# Side-chain changes in a minibinder for a C_GCAxxG_C_C family protein

The starting design is a helical minibinder of 71 residues, modelled against a C_GCAxxG_C_C family protein from Eubacteriales. All structures here are computed, and every gain or loss of binding is a prediction rather than a measurement.

Target sequence: MGYEEIARANHRGGNNCSVSLYKTFATKLGMSEEEAARIAPPPRSEGGKCGGYLAGRKIVETLKPEAAEEFEKRFHEINGDDKCASLIMKRRLQGKNCNDLVGETAEIIESLLKSDVR

Starting binder: SEYWEELERVDGFLRDEVLEFIRTVARRMSPERAIEFIRELFRDYGQNTGDERAEEIYRFFLRLLRRELGL

This is the structural model for those sequences.
């Protein structure tokens, strides 16, 4: 089961976008799922930013800091924004939801962690 | 004024986008689809923010939507 599927399942299990991603990558981050849930960045912090963006950025910064700018680039190429309110509305107008954002963000993270095999 | 304080507590950008949806886009879809749009949007909002008021905010906007659509 890939990171995308795990992240989507965590989100369907009732977690917010940030916690969903942190739990998904908890083993790589060296923490339990309980610790991951506790330290995941709060959604809408840093001026209303998306929890998936905040978690994704921080996971990459922690695990592969040289890929952090590429995470920013890819996230914005897909989403066009990093603000929670903007993304919720844009995705609903496209027939998508935050579960899709969580899965897509997990794919970005995984891809960047594996970038030496492109 | 009755609901102004509740509206001020909702993220102003999200509030404005939902009002614009209700005034414009919602008229181009079936009432059932417009209602489902608002319901799912605030389900995402509540889950992703932890805002305990999400259900109240949803019901407020649902009432506005029904009024705009003549329901």
């Amino acid at each position: 089961m890939g990171y995308e599927e795990i992240a989507r399942a965590n989100h369907r299990g009732g977690n917010n976008c940030s916690v969903s991603l942190y739990k998904t990558f908890a083993t790589k981050l060296g923490m339990s799922e309980e610790e991951a849930a506790r330290i995941a960045p709060p959604p809408r912090s840093e001026g209303g930013k998306c929890g998936g963006y905040l978690a994704g950025r921080k996971i990459v910064e922690t695990l592969k800091p040289e890929a952090a700018e590429e995470f920013e680039k890819r996230f914005h190429e897909i989403n066009g924004d990093d603000k929670c309110a903007s993304l919720i509305m844009k995705r609903r107008l496209q027939g998508k939801n935050c579960n899709d954002l969580v899965g897509e963000t997990a794919e970005i993270i995984e891809s960047l962690l594996k970038s030496d095999v492109r | 004024s009755e609901y102004w304080e509740e509206l001020e507590r909702v993220d102003g950008f999200l509030r404005d986008e939902v009002l614009e949806f209700i005034r414009t886009v919602a008229r181009r879809m079936s009432p059932e689809r417009a209602i489902e749009f608002i319901r799912e949007l605030f389900r995402d909002y509540g889950q992703n923010t932890g805002d305990e008021r999400a259900e109240e905010i949803y019901r407020f906007f649902l009432r506005l939507l029904r009024r705009e659509l003549g329901l």

The binder's third helix runs along the site. Its Phe37, Glu40 and Leu41 lie against the target helix bearing Ile88, Met89, Arg92 and Leu93, while its Asp44, Gln47 and Asn48 form hydrogen bonds around target His11, Cys17 and Cys98. Binder Phe13 covers target Ala85 and Ser86, and binder Glu17 and Val18 touch target Met89. The target's Arg44, in a loop, meets binder Asp11 and Thr49.

Each mutant carries one change and is compared with the template, meaning the best design so far. Changes are always in the binder.

## Helix 3 against the target's helices

F37G is predicted to diminish binding. In the template, Phe37 spreads its ring across target Met89, Arg92 and Leu93. Glycine removes that nonpolar surface and also favors a helix less. The mutant cannot be placed reliably on the target, so either effect could be responsible.

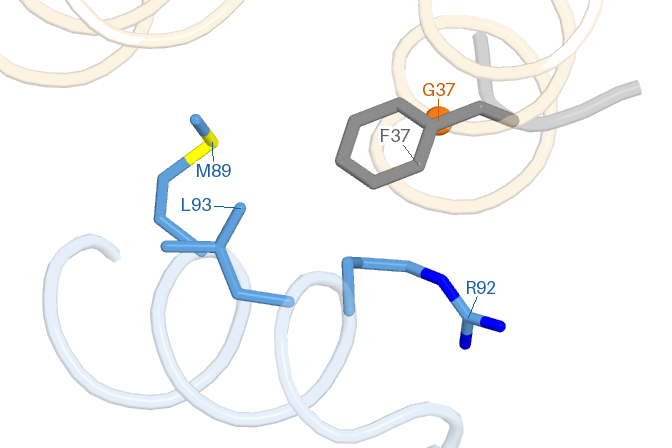
F37G beside target Met89, Arg92 and Leu93, with the old side chain in gray, the new one in orange and target residues in blue. Throughout, dashed lines are the polar contacts of just the one model drawn; the text follows the consensus of the predictions, so the two can differ.

F37L is also predicted to be deleterious, and its binding mode is uncertain. Leucine is hydrophobic and well suited to helices, so those properties alone appear insufficient. The patch probably needs the reach or flat face of the ring.

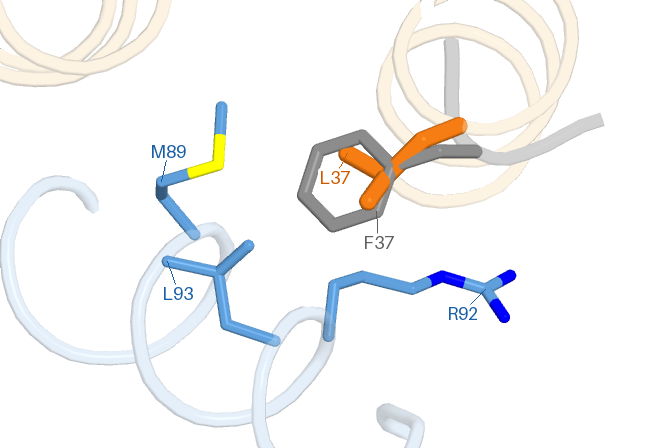
F37L with target Met89, Arg92 and Leu93.

For Q47H, the predicted effect is neutral, and the template is unchanged. Binder Gln47 hydrogen-bonds to the backbone of target His11 and Asn15, makes a further bond to His11, and lies against His11 and Gly14. Histidine keeps the backbone bonds and the packing on His11, which may be why the other contacts can be spared.

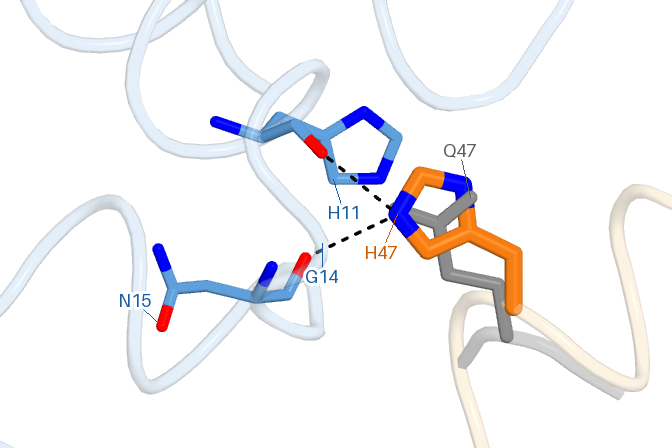
Q47H near target His11, Gly14 and Asn15.

Q47F is predicted to diminish binding, leaving no well-defined complex. Since histidine is accepted, a ring as such is unlikely to be the obstacle. Phenylalanine is larger, however, and its side chain offers no hydrogen bond to the target backbone.

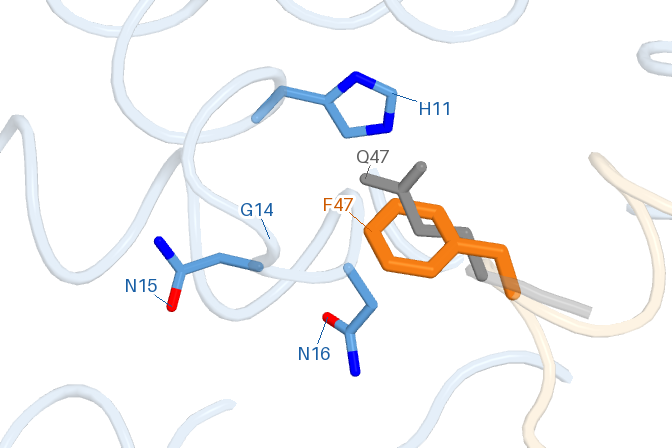
Q47F near target His11, Gly14, Asn15 and Asn16.

## Around the rim and the cysteines

D11P is predicted to be deleterious. Asp11, in the binder's first helix, rests against target Arg44 and forms a salt bridge with it. Proline removes the charge, but it also lacks a backbone NH and can distort a helix. The mutant's placement is too uncertain to separate these effects.

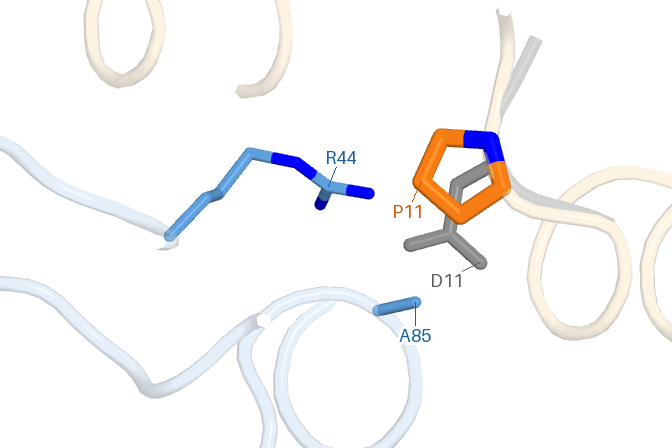
D11P, laid onto the template's pose, with target Arg44 and Ala85.

The change N48E is predicted to be neutral. Binder Asn48 hydrogen-bonds to target His11 and the Cys17 backbone, and packs against Cys17 and Cys98. The longer glutamate preserves these interactions and also reaches target Asn16 and Ile88, while binder Leu14 gains contact with target Met89. The additions bring no evident advantage, and Asn48 stays.

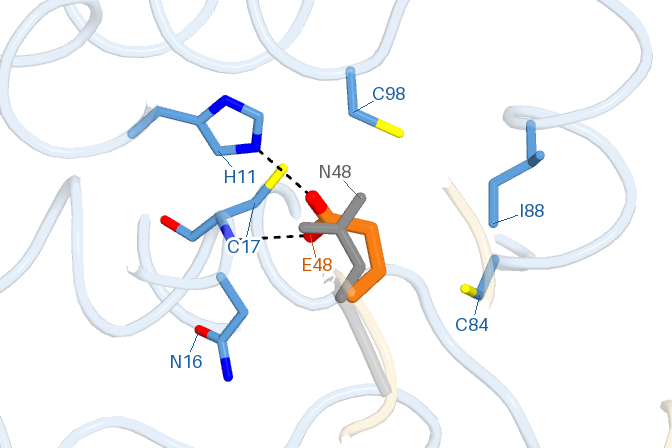
N48E among target His11, Asn16, Cys17, Cys84, Ile88 and Cys98.

V18L leaves predicted binding about the same and is not carried forward. Valine and leucine both rest on target Met89 from the binder's second helix, so the extra carbon seems to find nothing new to cover.

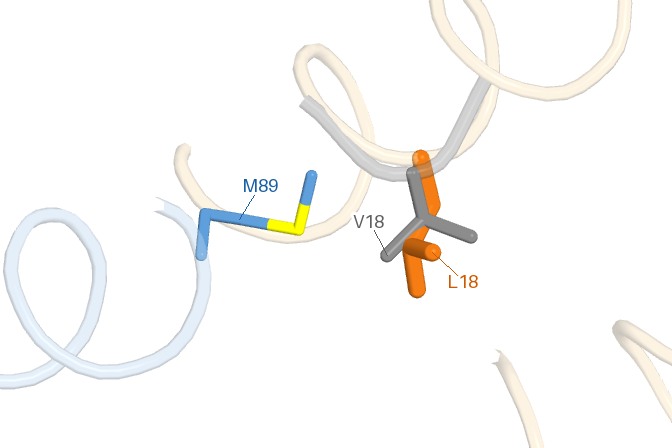
V18L next to target Met89.

E40D, too, is predicted to be neutral. Binder Glu40 lies against target Arg92, and the shorter aspartate keeps that contact while adding a salt bridge. Such pairs often gain little where water competes for both charges, which could explain the result. Glu40 is retained.

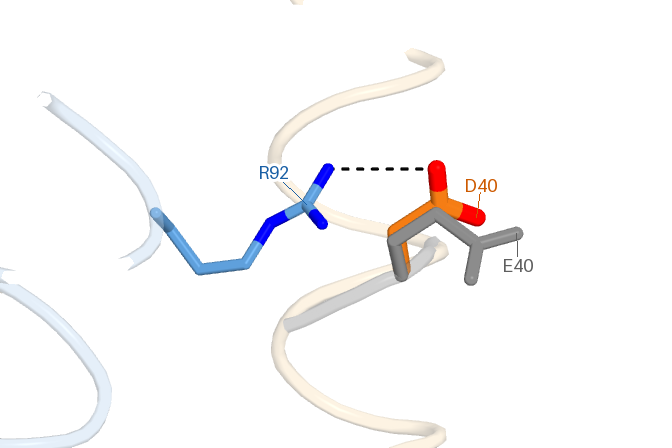
E40D next to target Arg92.

With F37K, the predicted effect is deleterious, and no dependable arrangement of the two proteins emerges. Lysine trades the ring for a flexible chain and brings a positive charge toward target Arg92. Taken with glycine and leucine, it suggests that the broad aromatic surface is what matters here.

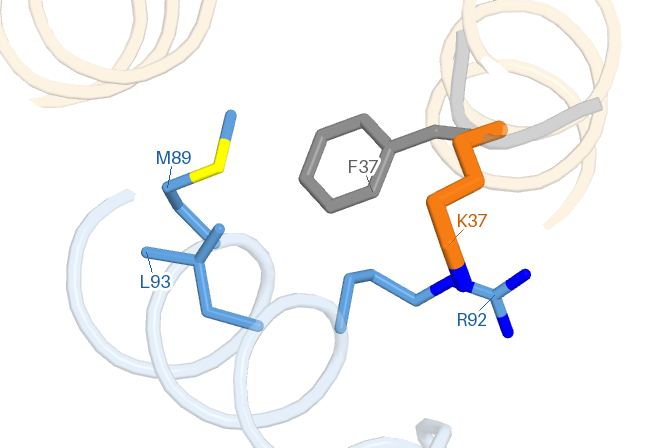
F37K with target Met89, Arg92 and Leu93.

D11R is predicted to be neutral, so Asp11 remains. The salt bridge to target Arg44 disappears, and the new arginine makes no lasting contact with the target. The bridge therefore looks dispensable, and the penalty for proline at this position more likely comes from the backbone.

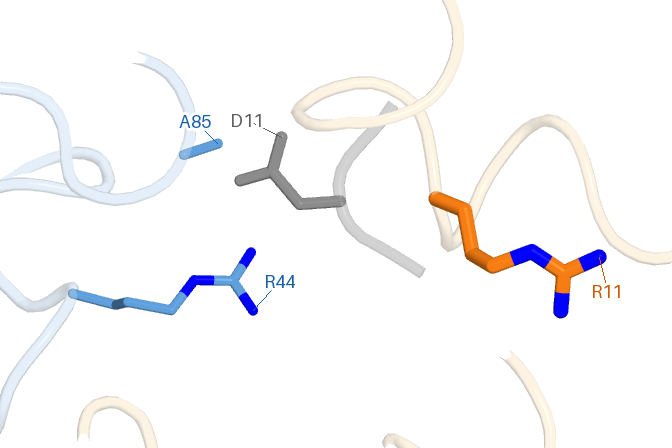
D11R with target Arg44 and Ala85.

L14F has a neutral predicted effect and is not adopted. Leu14, in a binder loop, only grazes target Ala85, whereas phenylalanine lies against both Ala85 and Ile88. There is apparently room for a ring, but filling it yields no clear gain.

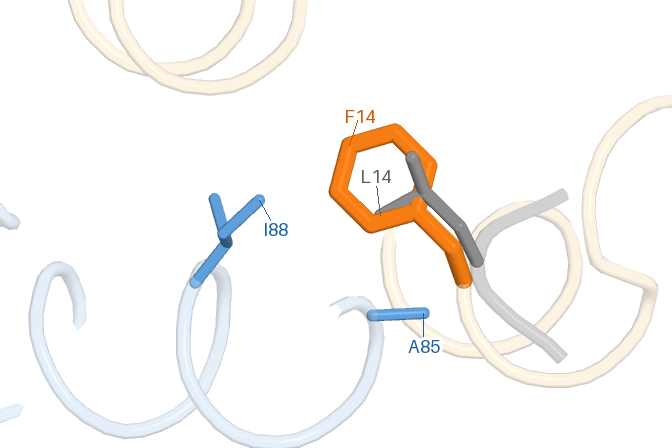
L14F beside target Ala85 and Ile88.

N48H is predicted to diminish binding, and the mutant has no convincing docked position. Asparagine and glutamate both bond to target His11 and the Cys17 backbone. A rigid, bulkier imidazole may be unable to meet both partners in the space beside the cysteines.

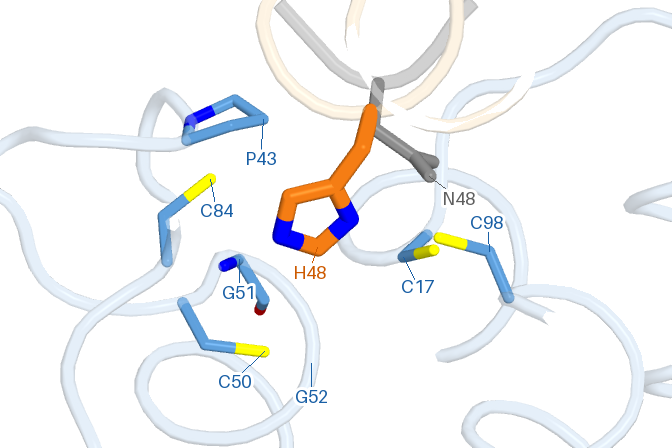
N48H with surrounding target residues, including Cys17, Pro43, Cys84 and Cys98.

E40I is predicted to be deleterious, with the geometry of the complex left in doubt. Either acid is acceptable beside target Arg92. Isoleucine cannot complement that charge, and its branching near the backbone may also suit the binder helix less well.

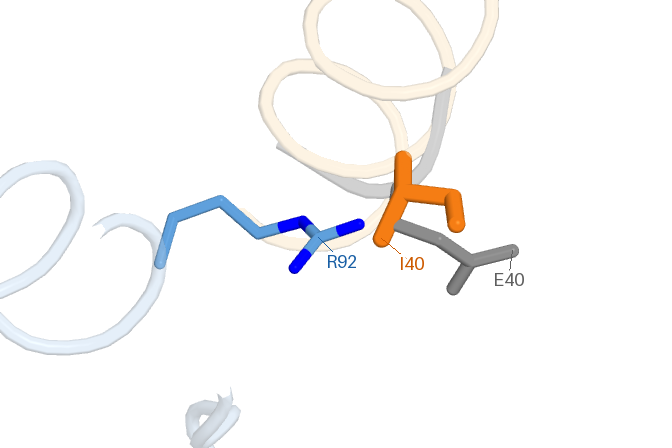
E40I next to target Arg92.

## Helix 2 and the target's Met89

F21V is predicted to boost binding greatly, and this mutant becomes the template. Binder Phe21 makes only marginal contact with target Leu93, but the smaller valine packs against target Met89.

The neighbors rearrange as well. Binder Phe13 gains contact with Met89, while binder Glu17 and Phe37 lose theirs. Glu17 now hydrogen-bonds to target Ser86, although it also approaches the like charge of target Asp81. A plausible reading is that removing a bulky ring lets the binder settle more closely around the methionine.

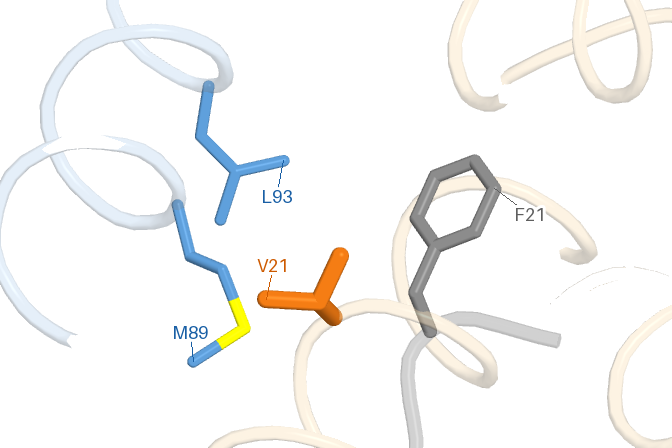
F21V with target Met89 and Leu93.

## The end of helix 3 and the adjoining loop

D44M is predicted to diminish binding sharply. In the new template, binder Asp44 touches target Ile88 and Cys98 and hydrogen-bonds to the Cys98 backbone. Methionine lies against target His11, Asn97 and Cys98 but makes no such bond. Binder Gln47 gains contact with target Gly14, and binder Tyr45 loses its packing on target Arg44. The added nonpolar contact seems a poor substitute for a short polar anchor.

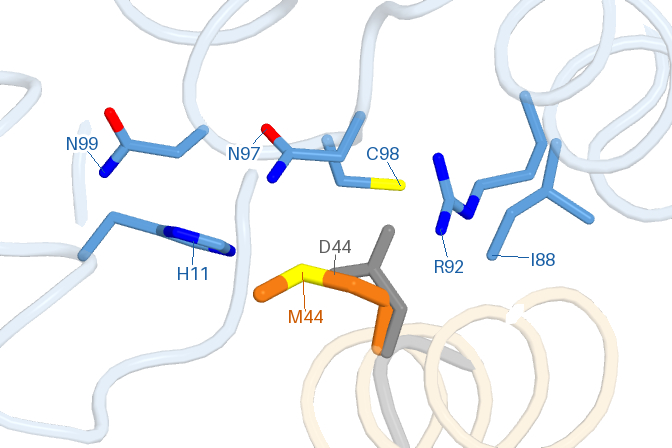
D44M among target residues including His11, Ile88, Asn97 and Cys98.

D51N is predicted to be beneficial and joins F21V in the template. Asp51, in the loop after the binder's third helix, packs against target Arg44 and forms a salt bridge with it. Asparagine, similar in shape but uncharged, only brushes that arginine, and binder Gln47 loses a hydrogen bond to target His11. These lost contacts do not explain the improvement.

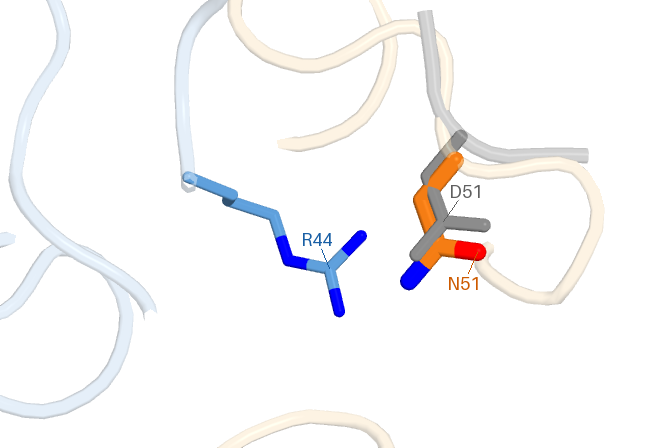
D51N near target Arg44.

For T49I, the prediction is a large drop in binding. Isoleucine packs on target Arg44 just as threonine does, but replaces a hydroxyl with extra nonpolar bulk. Binder Gln47 gains packing on target His11, while binder Asn48 loses its hydrogen bond to His11 and its contact with target Cys98. The cost may thus arise from displacing the neighboring asparagine.

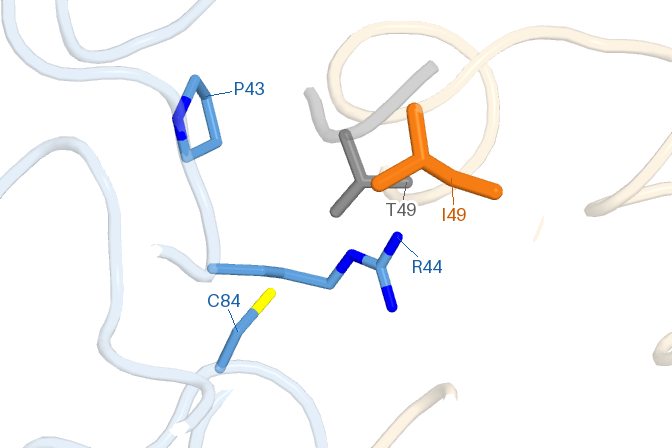
T49I with target Pro43, Arg44 and Cys84.

N51L is predicted to be deleterious. The slight contact of binder Asn51 with target Arg44 is gone, and leucine finds no steady partner. Binder Gln47 now bonds to and packs on target His11, but binder Asn48 again loses its His11 bond and Cys98 contact. Position 51 may act indirectly, with asparagine supporting a loop shape that seats the helix end well.

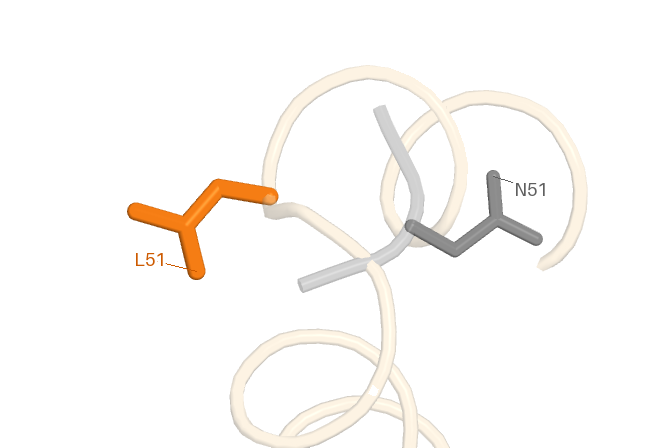
N51L, with the template binder laid onto the mutant's pose and no target residue close enough to be drawn.

## The resulting interface

The best design is F21V + D51N. It is predicted to bind far better than the starting design, and its interface is modelled with confidence.

Final binder: SEYWEELERVDGFLRDEVLEVIRTVARRMSPERAIEFIRELFRDYGQNTGNERAEEIYRFFLRLLRRELGL

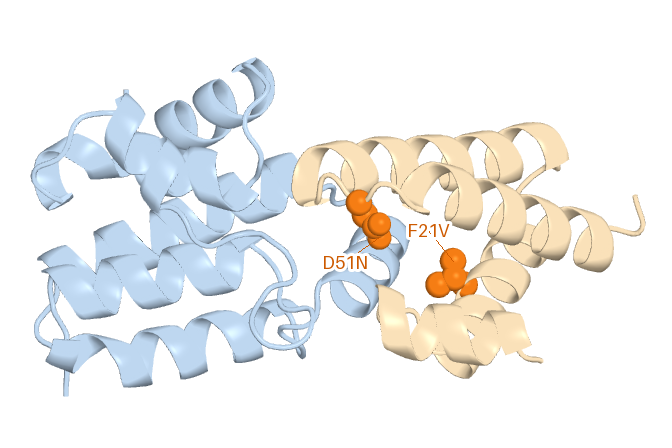
The whole final complex, with the target in pale blue, the binder in pale orange and the side chains that differ from the start as orange spheres.

The predictions favor a closely fitted hydrophobic surface around target Met89, supplied by binder Phe13, Val18, Val21, Leu41 and Phe61. Position 21 does better with a small branched side chain than with phenylalanine. Position 37, over target Arg92 and Leu93, prefers phenylalanine to every replacement tried. Enlarging position 14 or 18 brings no predicted gain.

Around target His11, Cys17 and Cys98, the predictions favor polar groups that can reach the backbone: aspartate at binder position 44, and asparagine or glutamate at 48. Glutamine or histidine suits position 47 in the starting design, although Gln47 is not among the final design's main contacts. Near target Arg44, binder Thr49 and an uncharged, polar Asn51 are preferred, and binder Tyr45 packs against that arginine, Cys84 and Ile88. Either acid serves at binder position 40.

The changes predicted to be worth avoiding are proline at 11, histidine at 48, and the hydrophobic replacements tried at polar positions 40, 44, 47, 49 and 51. Salt bridges are a poor guide on this surface, since adding one at 40 or removing one at 11 is predicted to be neutral, and the favored residue at 51 makes none.